Client: The target is TeaD, a TRAP-T-associated universal stress protein from Burkholderiales.

Target sequence: MYHRILVPIDGSPTSLRGLDEAIRLAGLMGSVLRLIHVVDELKYVTGFESLSSPDLLPLMEEAGEQILQQGRERAERAGIRTETLLFTSLAGRLCDLVAEQANAWNADLIVIGTHGRRGVGRVLLGSGAEQILRLAPVPVLLVRAPSGEEEAGVQARVDITTT

Starting nanobody, with each chain numbered sequentially: QLQLVESGGGLVQAGGSLRLSCTASGFTGLMGWFRQGPGKEREFVASIDVSSGKTYYADSVKGRFTISRDNAKNTLYLQMNSLKSEDTAVYYCATTTFWTKDPSKPDVYAYWGKGTRVTVSS

Here is the predicted structure of the unmutated complex.
């Protein structure tokens, strides 16, 4: 039984499909969720629109809090006990955060959504999901985002790995 | 791999002062102090963010305790003044490589020291 499910989210439809599956599992097993999001400070600083603004980090953090709040509301609407944490890092990778948090919070399952580039079909596992799988200290449930017409009978293709 | 070593604990009279130290091979994110009194759960004391220097304190220690760091020595400090008997606890140094706005939860921190005991006698 999985009791503590760690769910990285970024606000994308793909990540929200991962969250939905985690919510479904938590309903079946009485699990608690922790939703995490990381603001990559370096990614925003090196973007075309980001040229050294002292106020940019608070805006990015506020956007991340909104992503987490929306995920929390989604889970709580389904009756699932949910915690949220926002993390900020200059150069940290999501896979490192996920591994650290799985250990620190004693997660027993990680659930992540997977996607192809910009909504196209899934040919290969994305580099982020692959890195999470390589570093994860607990089982990982990979959830592929379904198409719109598949929502009524959502059936995520599930690849569970453990070491 | 990352090891945290606390020092500076001991016996002190109420109203006294004590300075705790914590050394590590490196601090990159959030560093904090927690404590566990007899028969109690581990509770937050103070934390500091490496990059911004922003500090956070539990209400019970605000104004009496000061968290600080020495970057050159990779050392985290907790200056404890006006000590009370309720400050008696094992004090733990903790860190994680990422910063978060919610530094008071112990389960945010990935790495922990073994603790140093502080006893405040009346």
């Amino acid at each position: 039984m999985y009791h503590r499910i760690l769910v990285p989210i970024d606000g994308s439809p793909t990540s929200l499909r991962g969250l939905d599956e985690a919510i479904r599992l938590a309903g079946l097993m009485g699990s608690v969720l922790r939703l995490i999001h990381v603001v990559d400070e370096l990614k925003y600083v090196t973007g075309f629109e980001s040229l050294s603004s002292p106020d940019l980090l608070p805006l990015m953090e506020e956007a991340g809090e909104q992503i987490l709040q929306q995920g929390r509301e989604r889970a709580e609407r389904a009756g699932i006990r949910t915690e949220t944490l926002l993390f900020t890092s200059l150069a940290g990778r999501l896979c490192d955060l996920v591994a650290e948090q799985a250990n620190a919070w004693n997660a027993d399952l990680i659930v992540i959504g997977t996607h192809g580039r910009r909504g196209v079909g899934r040919v290969l596992l994305g580099s982020g999901a692959e890195q999470i799988l390589r570093l994860a200290p607990v089982p990982v449930l990979l959830v592929r985002a379904p198409s719109g017409e598949e929502e009524a009978g959502v059936q995520a293709r599930v690849d569970i790995t453990t070491t | 791999q990352l090891q945290l070593v606390e020092s500076g604990g001991g016996l002190v009279q109420a109203g006294g002062s004590l300075r705790l130290s914590c050394t590590a091979s490196g601090f990159t994110g959030l560093m904090g102090w927690f404590r566990q009194g007899p028969g109690k759960e581990r509770e937050f004391v103070a934390s500091i963010d490496v990059s911004s220097g922003k500090t956070y304190y539990a209400d019970s220690v605000k104004g009496r305790f000061t968290i600080s760091r020495d970057n050159a020595k990779n050392t985290l400090y907790l200056q404890m003044n006006s000590l009370k008997s309720e400050d008696t606890a094992v004090y733990y140094c903790a860190t994680t490589t990422f910063w978060t706005k919610d530094p008071s939860k112990p389960d945010v921190y990935a790495y922990w020291g073994k603790g140093t005991r502080v006893t405040v006698s009346s």

Consultant: All structures and outcomes here are computed predictions, untested by experiment.

Client: For the first round, is T97S/F98Y/Y111H predicted to improve on the starting design?

Consultant: No, it is a step backward. In the original binder, T97 hydrogen-bonds to target E100, Y111 grazes that residue, and F98 nestles among target residues including F87 and L97. The variant cannot be placed reliably, so its contacts offer no explanation and no single mutation can be blamed. The start remains the running best.

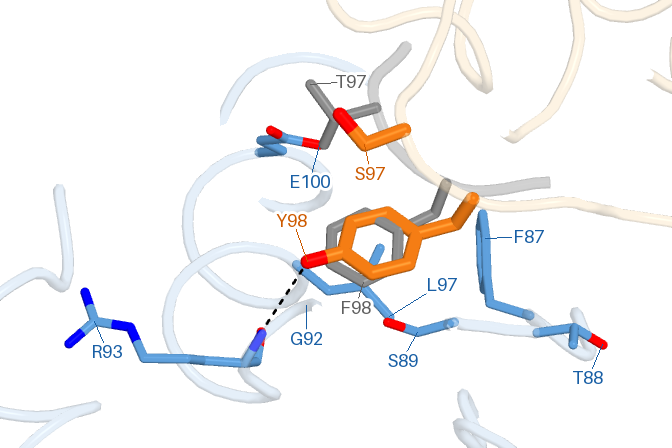
F98Y and T97S near target F87, L97 and E100, with old side chains gray, new ones orange and target residues blue. Throughout, dashed lines are the polar contacts of just the one model drawn; only those that persist from model to model count as bonds in the text.

Client: How does G29R stack up against the running best?

Consultant: Far ahead on predicted binding. Binder G29 has no side chain and no lasting contact with the target, whereas arginine reaches E41 on a target helix and forms a salt bridge. That added pairing of opposite charges probably explains the gain. G29R is carried forward.

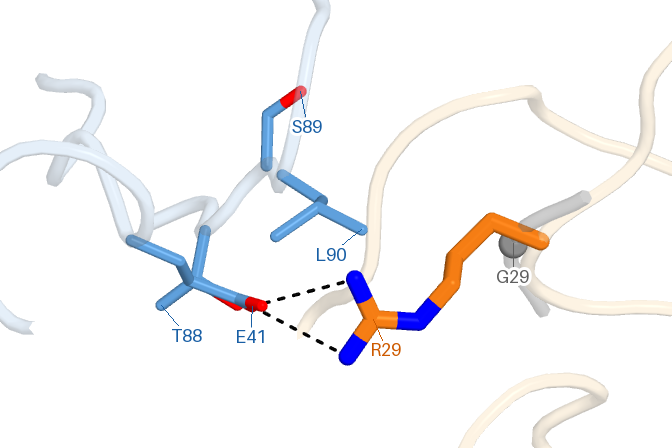
G29R with target E41, T88, S89 and L90.

Client: Is F98N predicted to strengthen or weaken binding?

Consultant: To weaken it greatly. The binder's F98 ring rests against target V38, F87, S89, G92, D96, L97 and E100. Small, polar asparagine presumably cannot replace that broad nonpolar surface, and no dependable binding arrangement emerges. F98 stays.

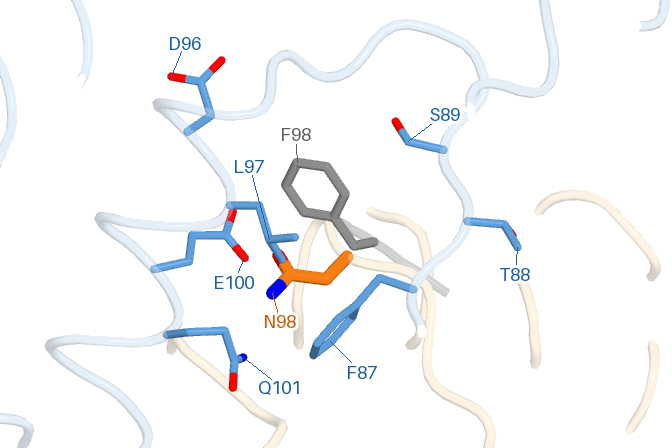
F98N laid onto the earlier design's pose, near target F87, L97 and E100.

Client: Is the nanobody expected to bind better with T97R/W99F?

Consultant: Yes, better. Binder T97 reaches only target E100, while the longer, positive R97 lies against both D96 and E100 and forms salt bridges with them. Binder F99 loses tryptophan's packing against target T88 but keeps the backbone hydrogen bond to it. The charge pairing is a plausible benefit, though this round cannot separate the mutations. Both join the running best.

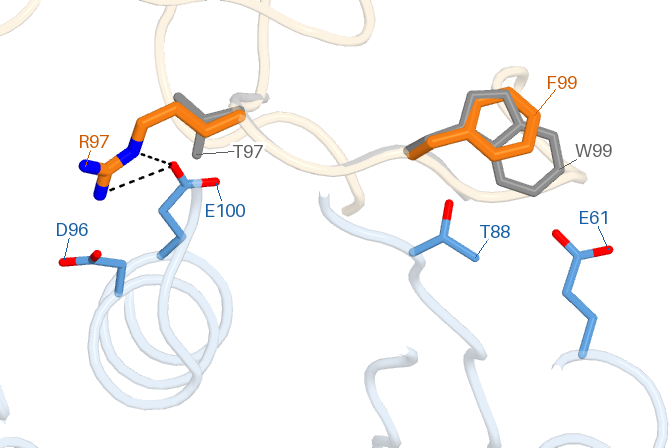
T97R/W99F with target E61, T88, D96 and E100.

Client: Does F99L weaken predicted binding?

Consultant: Yes, severely. The backbone hydrogen bond from binder position 99 moves along the target strand from T88 to L86. Target E100 also loses its packing with binder F98 and its bond to the backbone of binder R97. The aromatic ring may help keep the loop aligned with the strand, so F99 is retained.

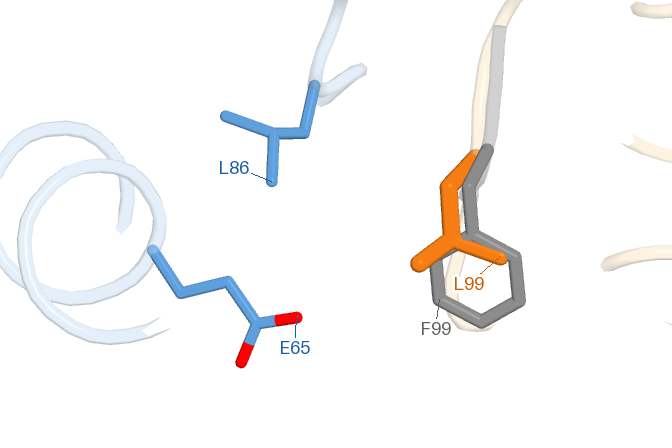
F99L near target E65 and L86, with the old binder laid onto the new pose.

Client: Does modelled binding survive T96H/F98V/V108Y intact?

Consultant: No, it weakens sharply. In the running best, binder T96 hydrogen-bonds to target E100, and the backbone of binder V108 to target Q101. The variant has no trustworthy placement. Losing the binder's F98 ring is a likely contributor, but the bulkier residues at 96 and 108 could also matter. All three are dropped.

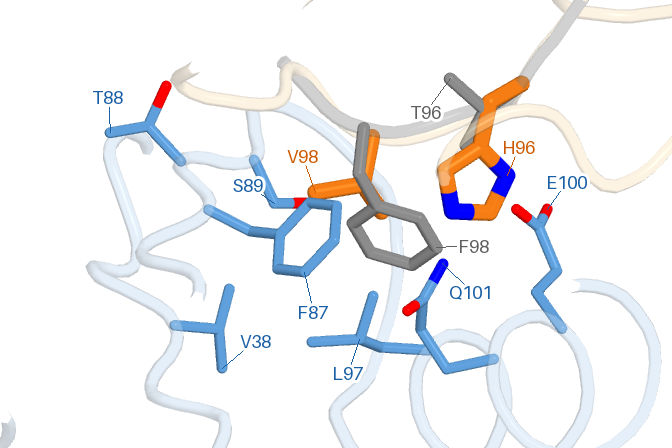
F98V and T96H laid onto the earlier design's pose, near target F87, L97, E100 and Q101.

Client: Is K54R a predicted improvement on the running best?

Consultant: No, they are roughly equal. Neither lysine nor arginine at binder position 54 makes a persistent target contact, and the charge is unchanged, so the interface probably notices little. K54 stays.

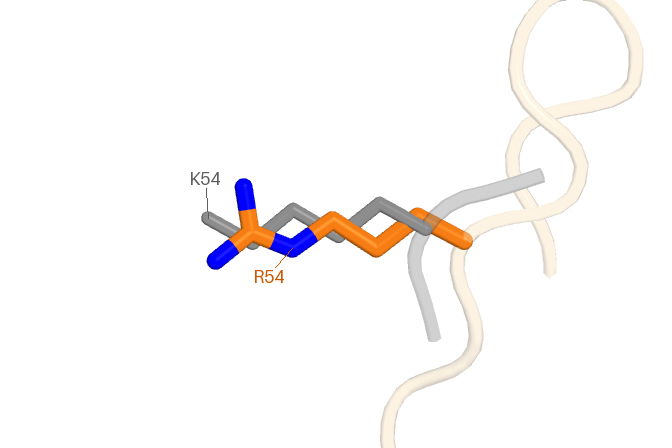
K54R, with no target residue close enough to draw.

Client: How does F98Y alone compare with the running best?

Consultant: Far behind in predicted binding. Tyrosine still touches target F87 and L97 and adds hydrogen bonds to the target backbone at R93 and L97, but it loses packing against V38, D96 and E100. Binder R97 also gives up its salt bridge to target D96, and binder T96 its bond to target E100. Accommodating the hydroxyl seems to cost more than the new bonds return. F98 is kept.

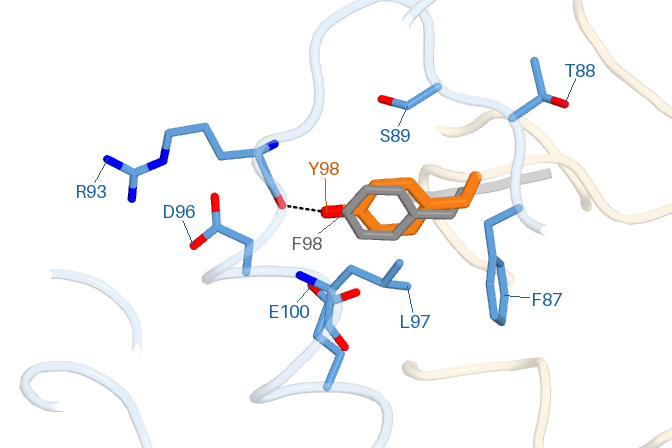
F98Y among target F87, R93, D96, L97 and E100.

Client: Is R29G/R97T/F99Y expected to strengthen or weaken binding?

Consultant: To weaken it greatly. Binder G29 loses the salt bridge to target E41. Binder T97 still hydrogen-bonds to target E100, but the bridges to D96 and E100 are gone. Binder Y99 preserves the backbone bond to target T88, which points to the missing arginines as the likely cause. The running best stands.

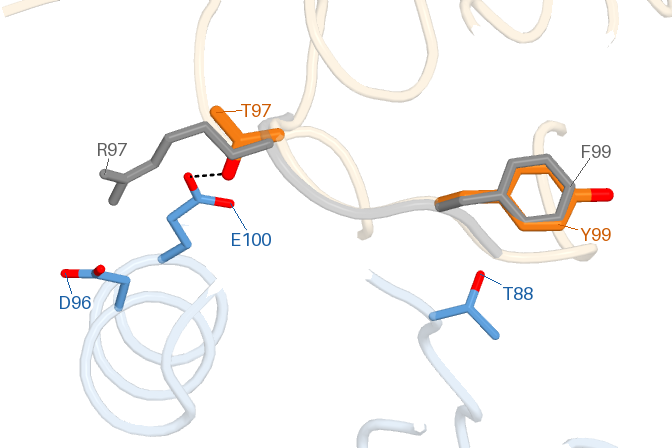
R97T and F99Y with target T88, D96 and E100.

Client: Does the nanobody bind better with just F99Y?

Consultant: No, predicted binding is about the same. The backbone bond to target T88 persists, and a new salt bridge between binder K101 and target E65 brings no clear advantage. This tolerance supports blaming the previous round on the lost arginines. It also shows that a hydroxyl can be acceptable at binder position 99 yet costly next door at 98. F99 remains.

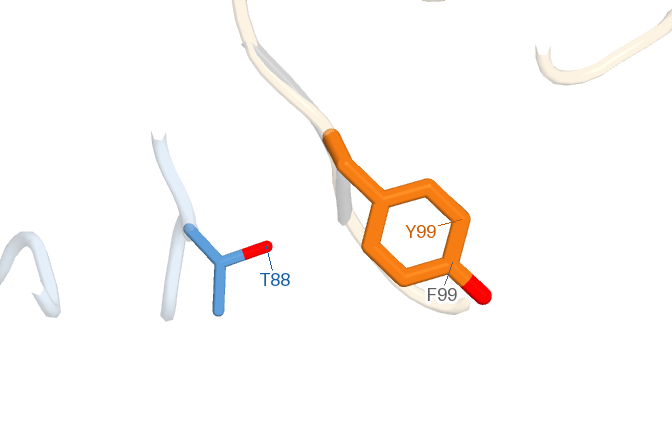
F99Y beside target T88.

Client: Does F99V/V108M weaken computed binding?

Consultant: Yes, by a lot. Binder V99 settles against target E61 and L86, and its backbone bond slips from T88 to L86, as with leucine. Binder M108 loses the backbone bond to target Q101. The nanobody shifts, with its R29 trading target E41 for E61. The repeated slip suggests a role for the ring at 99, although V108M may share the blame. Neither is kept.

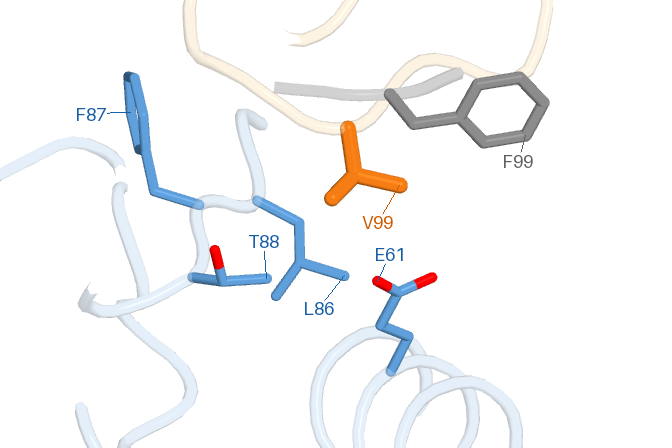
F99V near target E61, L86 and T88, with the old binder laid onto the new pose.

Client: Is binding predicted to survive F99M/D107E/Y111F intact?

Consultant: No, it falls steeply. Binder M99 keeps the backbone bond to target T88, so that alignment does not strictly require a ring, and binder F111 still rests on target E100. Binder E107 retains the salt bridge to target R34 but loses aspartate's backbone bond to R34 and packing against W105. It also takes over the bond to target Q101 from binder V108. The longer acid may fit less well, but its effect is not isolated. The running best is unchanged.

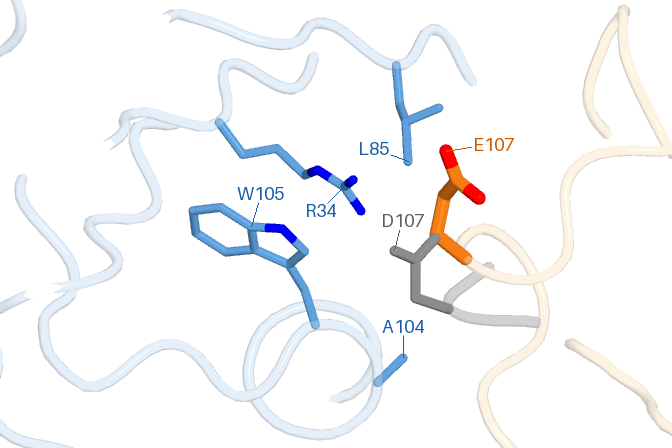
D107E with target R34, L85, A104 and W105.

Client: Would Y109L be an improvement on the running best?

Consultant: No, it is a predicted step backward. Either side chain at binder position 109 only brushes target A104, and binder V108 gains packing against target L85. These contacts do not explain the loss. Y109 stays.

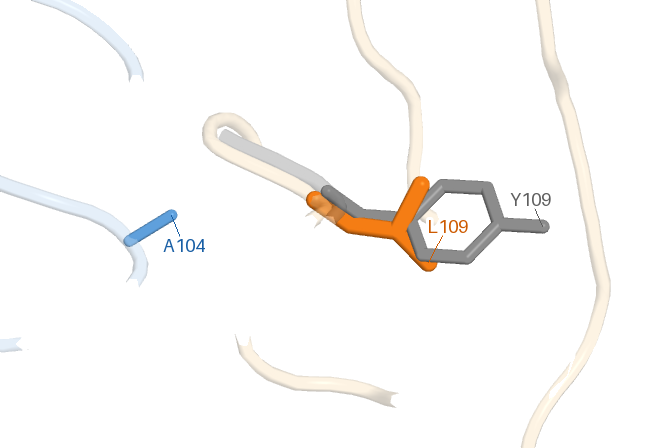
Y109L beside target A104.

Client: Where does R29L/R97H/A110K stand against the running best?

Consultant: Far behind on modelled binding, with no reliable placement on the target. Leucine cannot reproduce binder R29's salt bridge to target E41, and shorter, mostly neutral histidine is probably a poor substitute for R97 beside target D96 and E100. Lysine might also crowd the spot where binder A110 meets target E100. The effects cannot be separated, and none of the mutations is adopted.

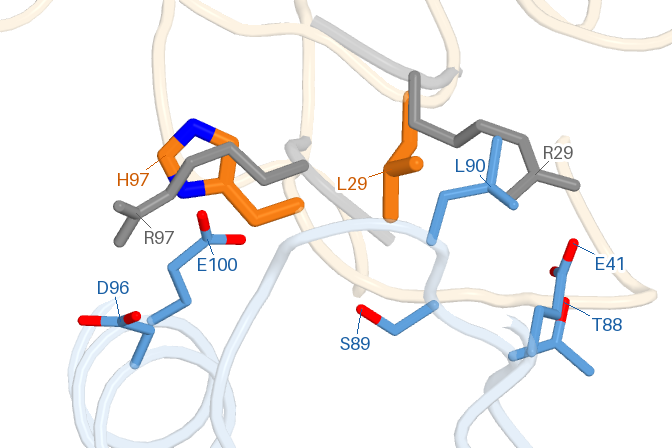
R97H and R29L laid onto the earlier design's pose, near target E41, D96 and E100.

Client: Is F98Y/D107A/A110L predicted to strengthen or weaken binding?

Consultant: To weaken it substantially. Binder Y98 again trades some packing for hydrogen bonds, here to target E100 and the L97 backbone. Binder A107 contacts target L85 and Q101 but forfeits the salt bridge to R34, while binder L110 touches target E100 as alanine does. F98Y is very costly alone, so this says little about the other two. All are discarded.

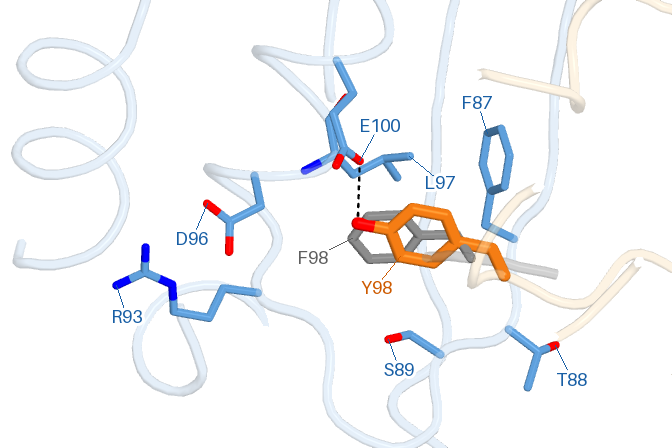
F98Y with target F87, S89, L97 and E100.

Client: Is binding expected to be better with D102A/P103V/P106A?

Consultant: Yes, better. None of the three original binder residues has a steady hold on the target. Afterward, A102 just grazes target L85, V103 and A106 remain out of steady contact, and binder V108 gains packing against L85. Removing a charge and two rigid prolines may let the loop settle more comfortably, but the contacts explain little and no one mutation earns the credit. All three enter the running best.

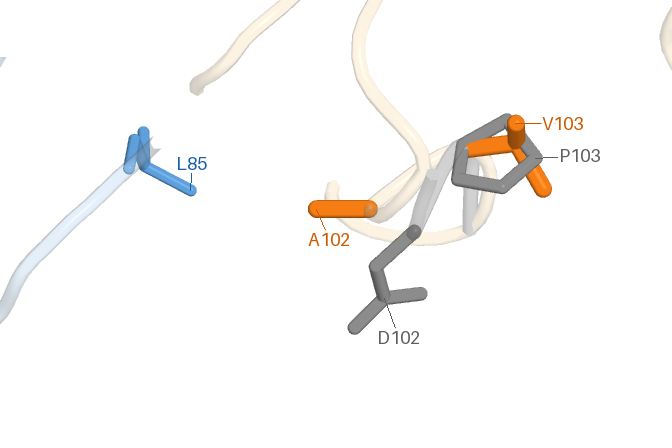
D102A and P103V near target L85.

Client: Does T96H/K105D weaken predicted binding?

Consultant: Yes, it does, although the new contacts look attractive. Binder H96 keeps a hydrogen bond to target E100, adds one to Q101 and presses against F87 and E100. Binder D105 replaces a like-charge encounter with target R34 by a salt bridge. However, binder R97 and F98 both lose their packing against target E100, perhaps because the larger histidine intrudes. Neither mutation is tried alone, and the pair is dropped.

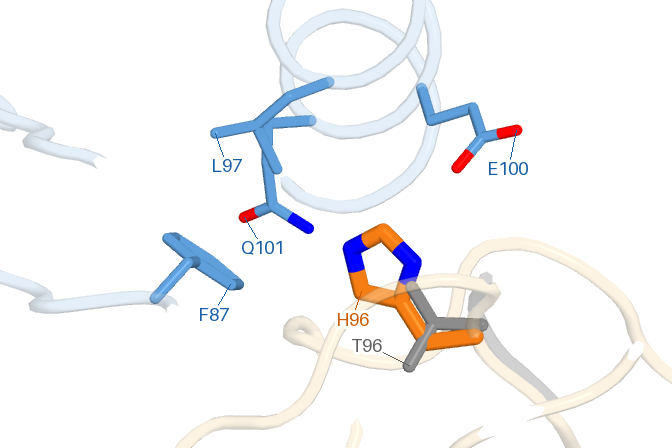
T96H with target F87, L97, E100 and Q101.

Client: Which design is best overall?

Consultant: The one carrying G29R/T97R/W99F/D102A/P103V/P106A. It is predicted to bind far better than the start, and its interface is modelled with confidence.

Final sequence: QLQLVESGGGLVQAGGSLRLSCTASGFTRLMGWFRQGPGKEREFVASIDVSSGKTYYADSVKGRFTISRDNAKNTLYLQMNSLKSEDTAVYYCATTRFFTKAVSKADVYAYWGKGTRVTVSS

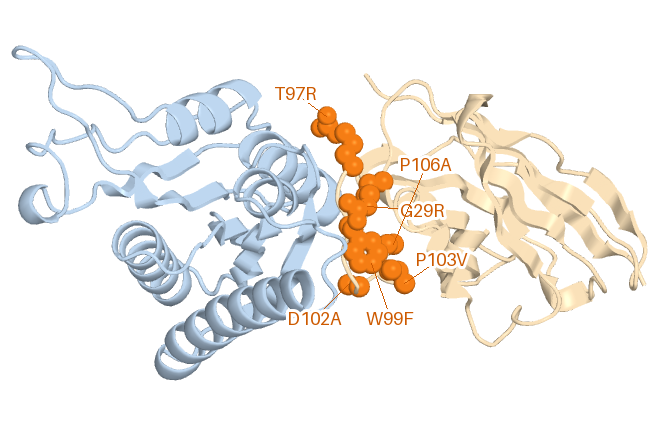
The whole final complex, with the target pale blue, the binder pale orange and side chains that differ from the start as orange spheres.

Client: What does this target want from a binder?

Consultant: The predictions favor a nonpolar anchor flanked by complementary charges. The anchor is binder F98, set among target F87, L97 and their neighbors. Arginine at binder position 29, paired with target E41, gives the clearest individual gain. Arginine also appears to suit position 97, beside the acidic D96 and E100 of a target helix.

Along the target strand, binder residues 99 and T100 hydrogen-bond to the backbone of T88 and L86 respectively, with phenylalanine or tyrosine favored at 99. The best binder also keeps small T96 and A110 against target E100, acidic D107 against target R34, and V108 against target L85 and Q101, though their separate contributions are unresolved. Binder Y109 is preferred to leucine, and A102, V103 and A106 are favored as a set.

The predictions argue against asparagine or even tyrosine at binder position 98, branched aliphatic residues at 99, and removing the added arginines. They also caution against gaining a hydrogen bond or salt bridge at the expense of the packing around binder R97 and F98.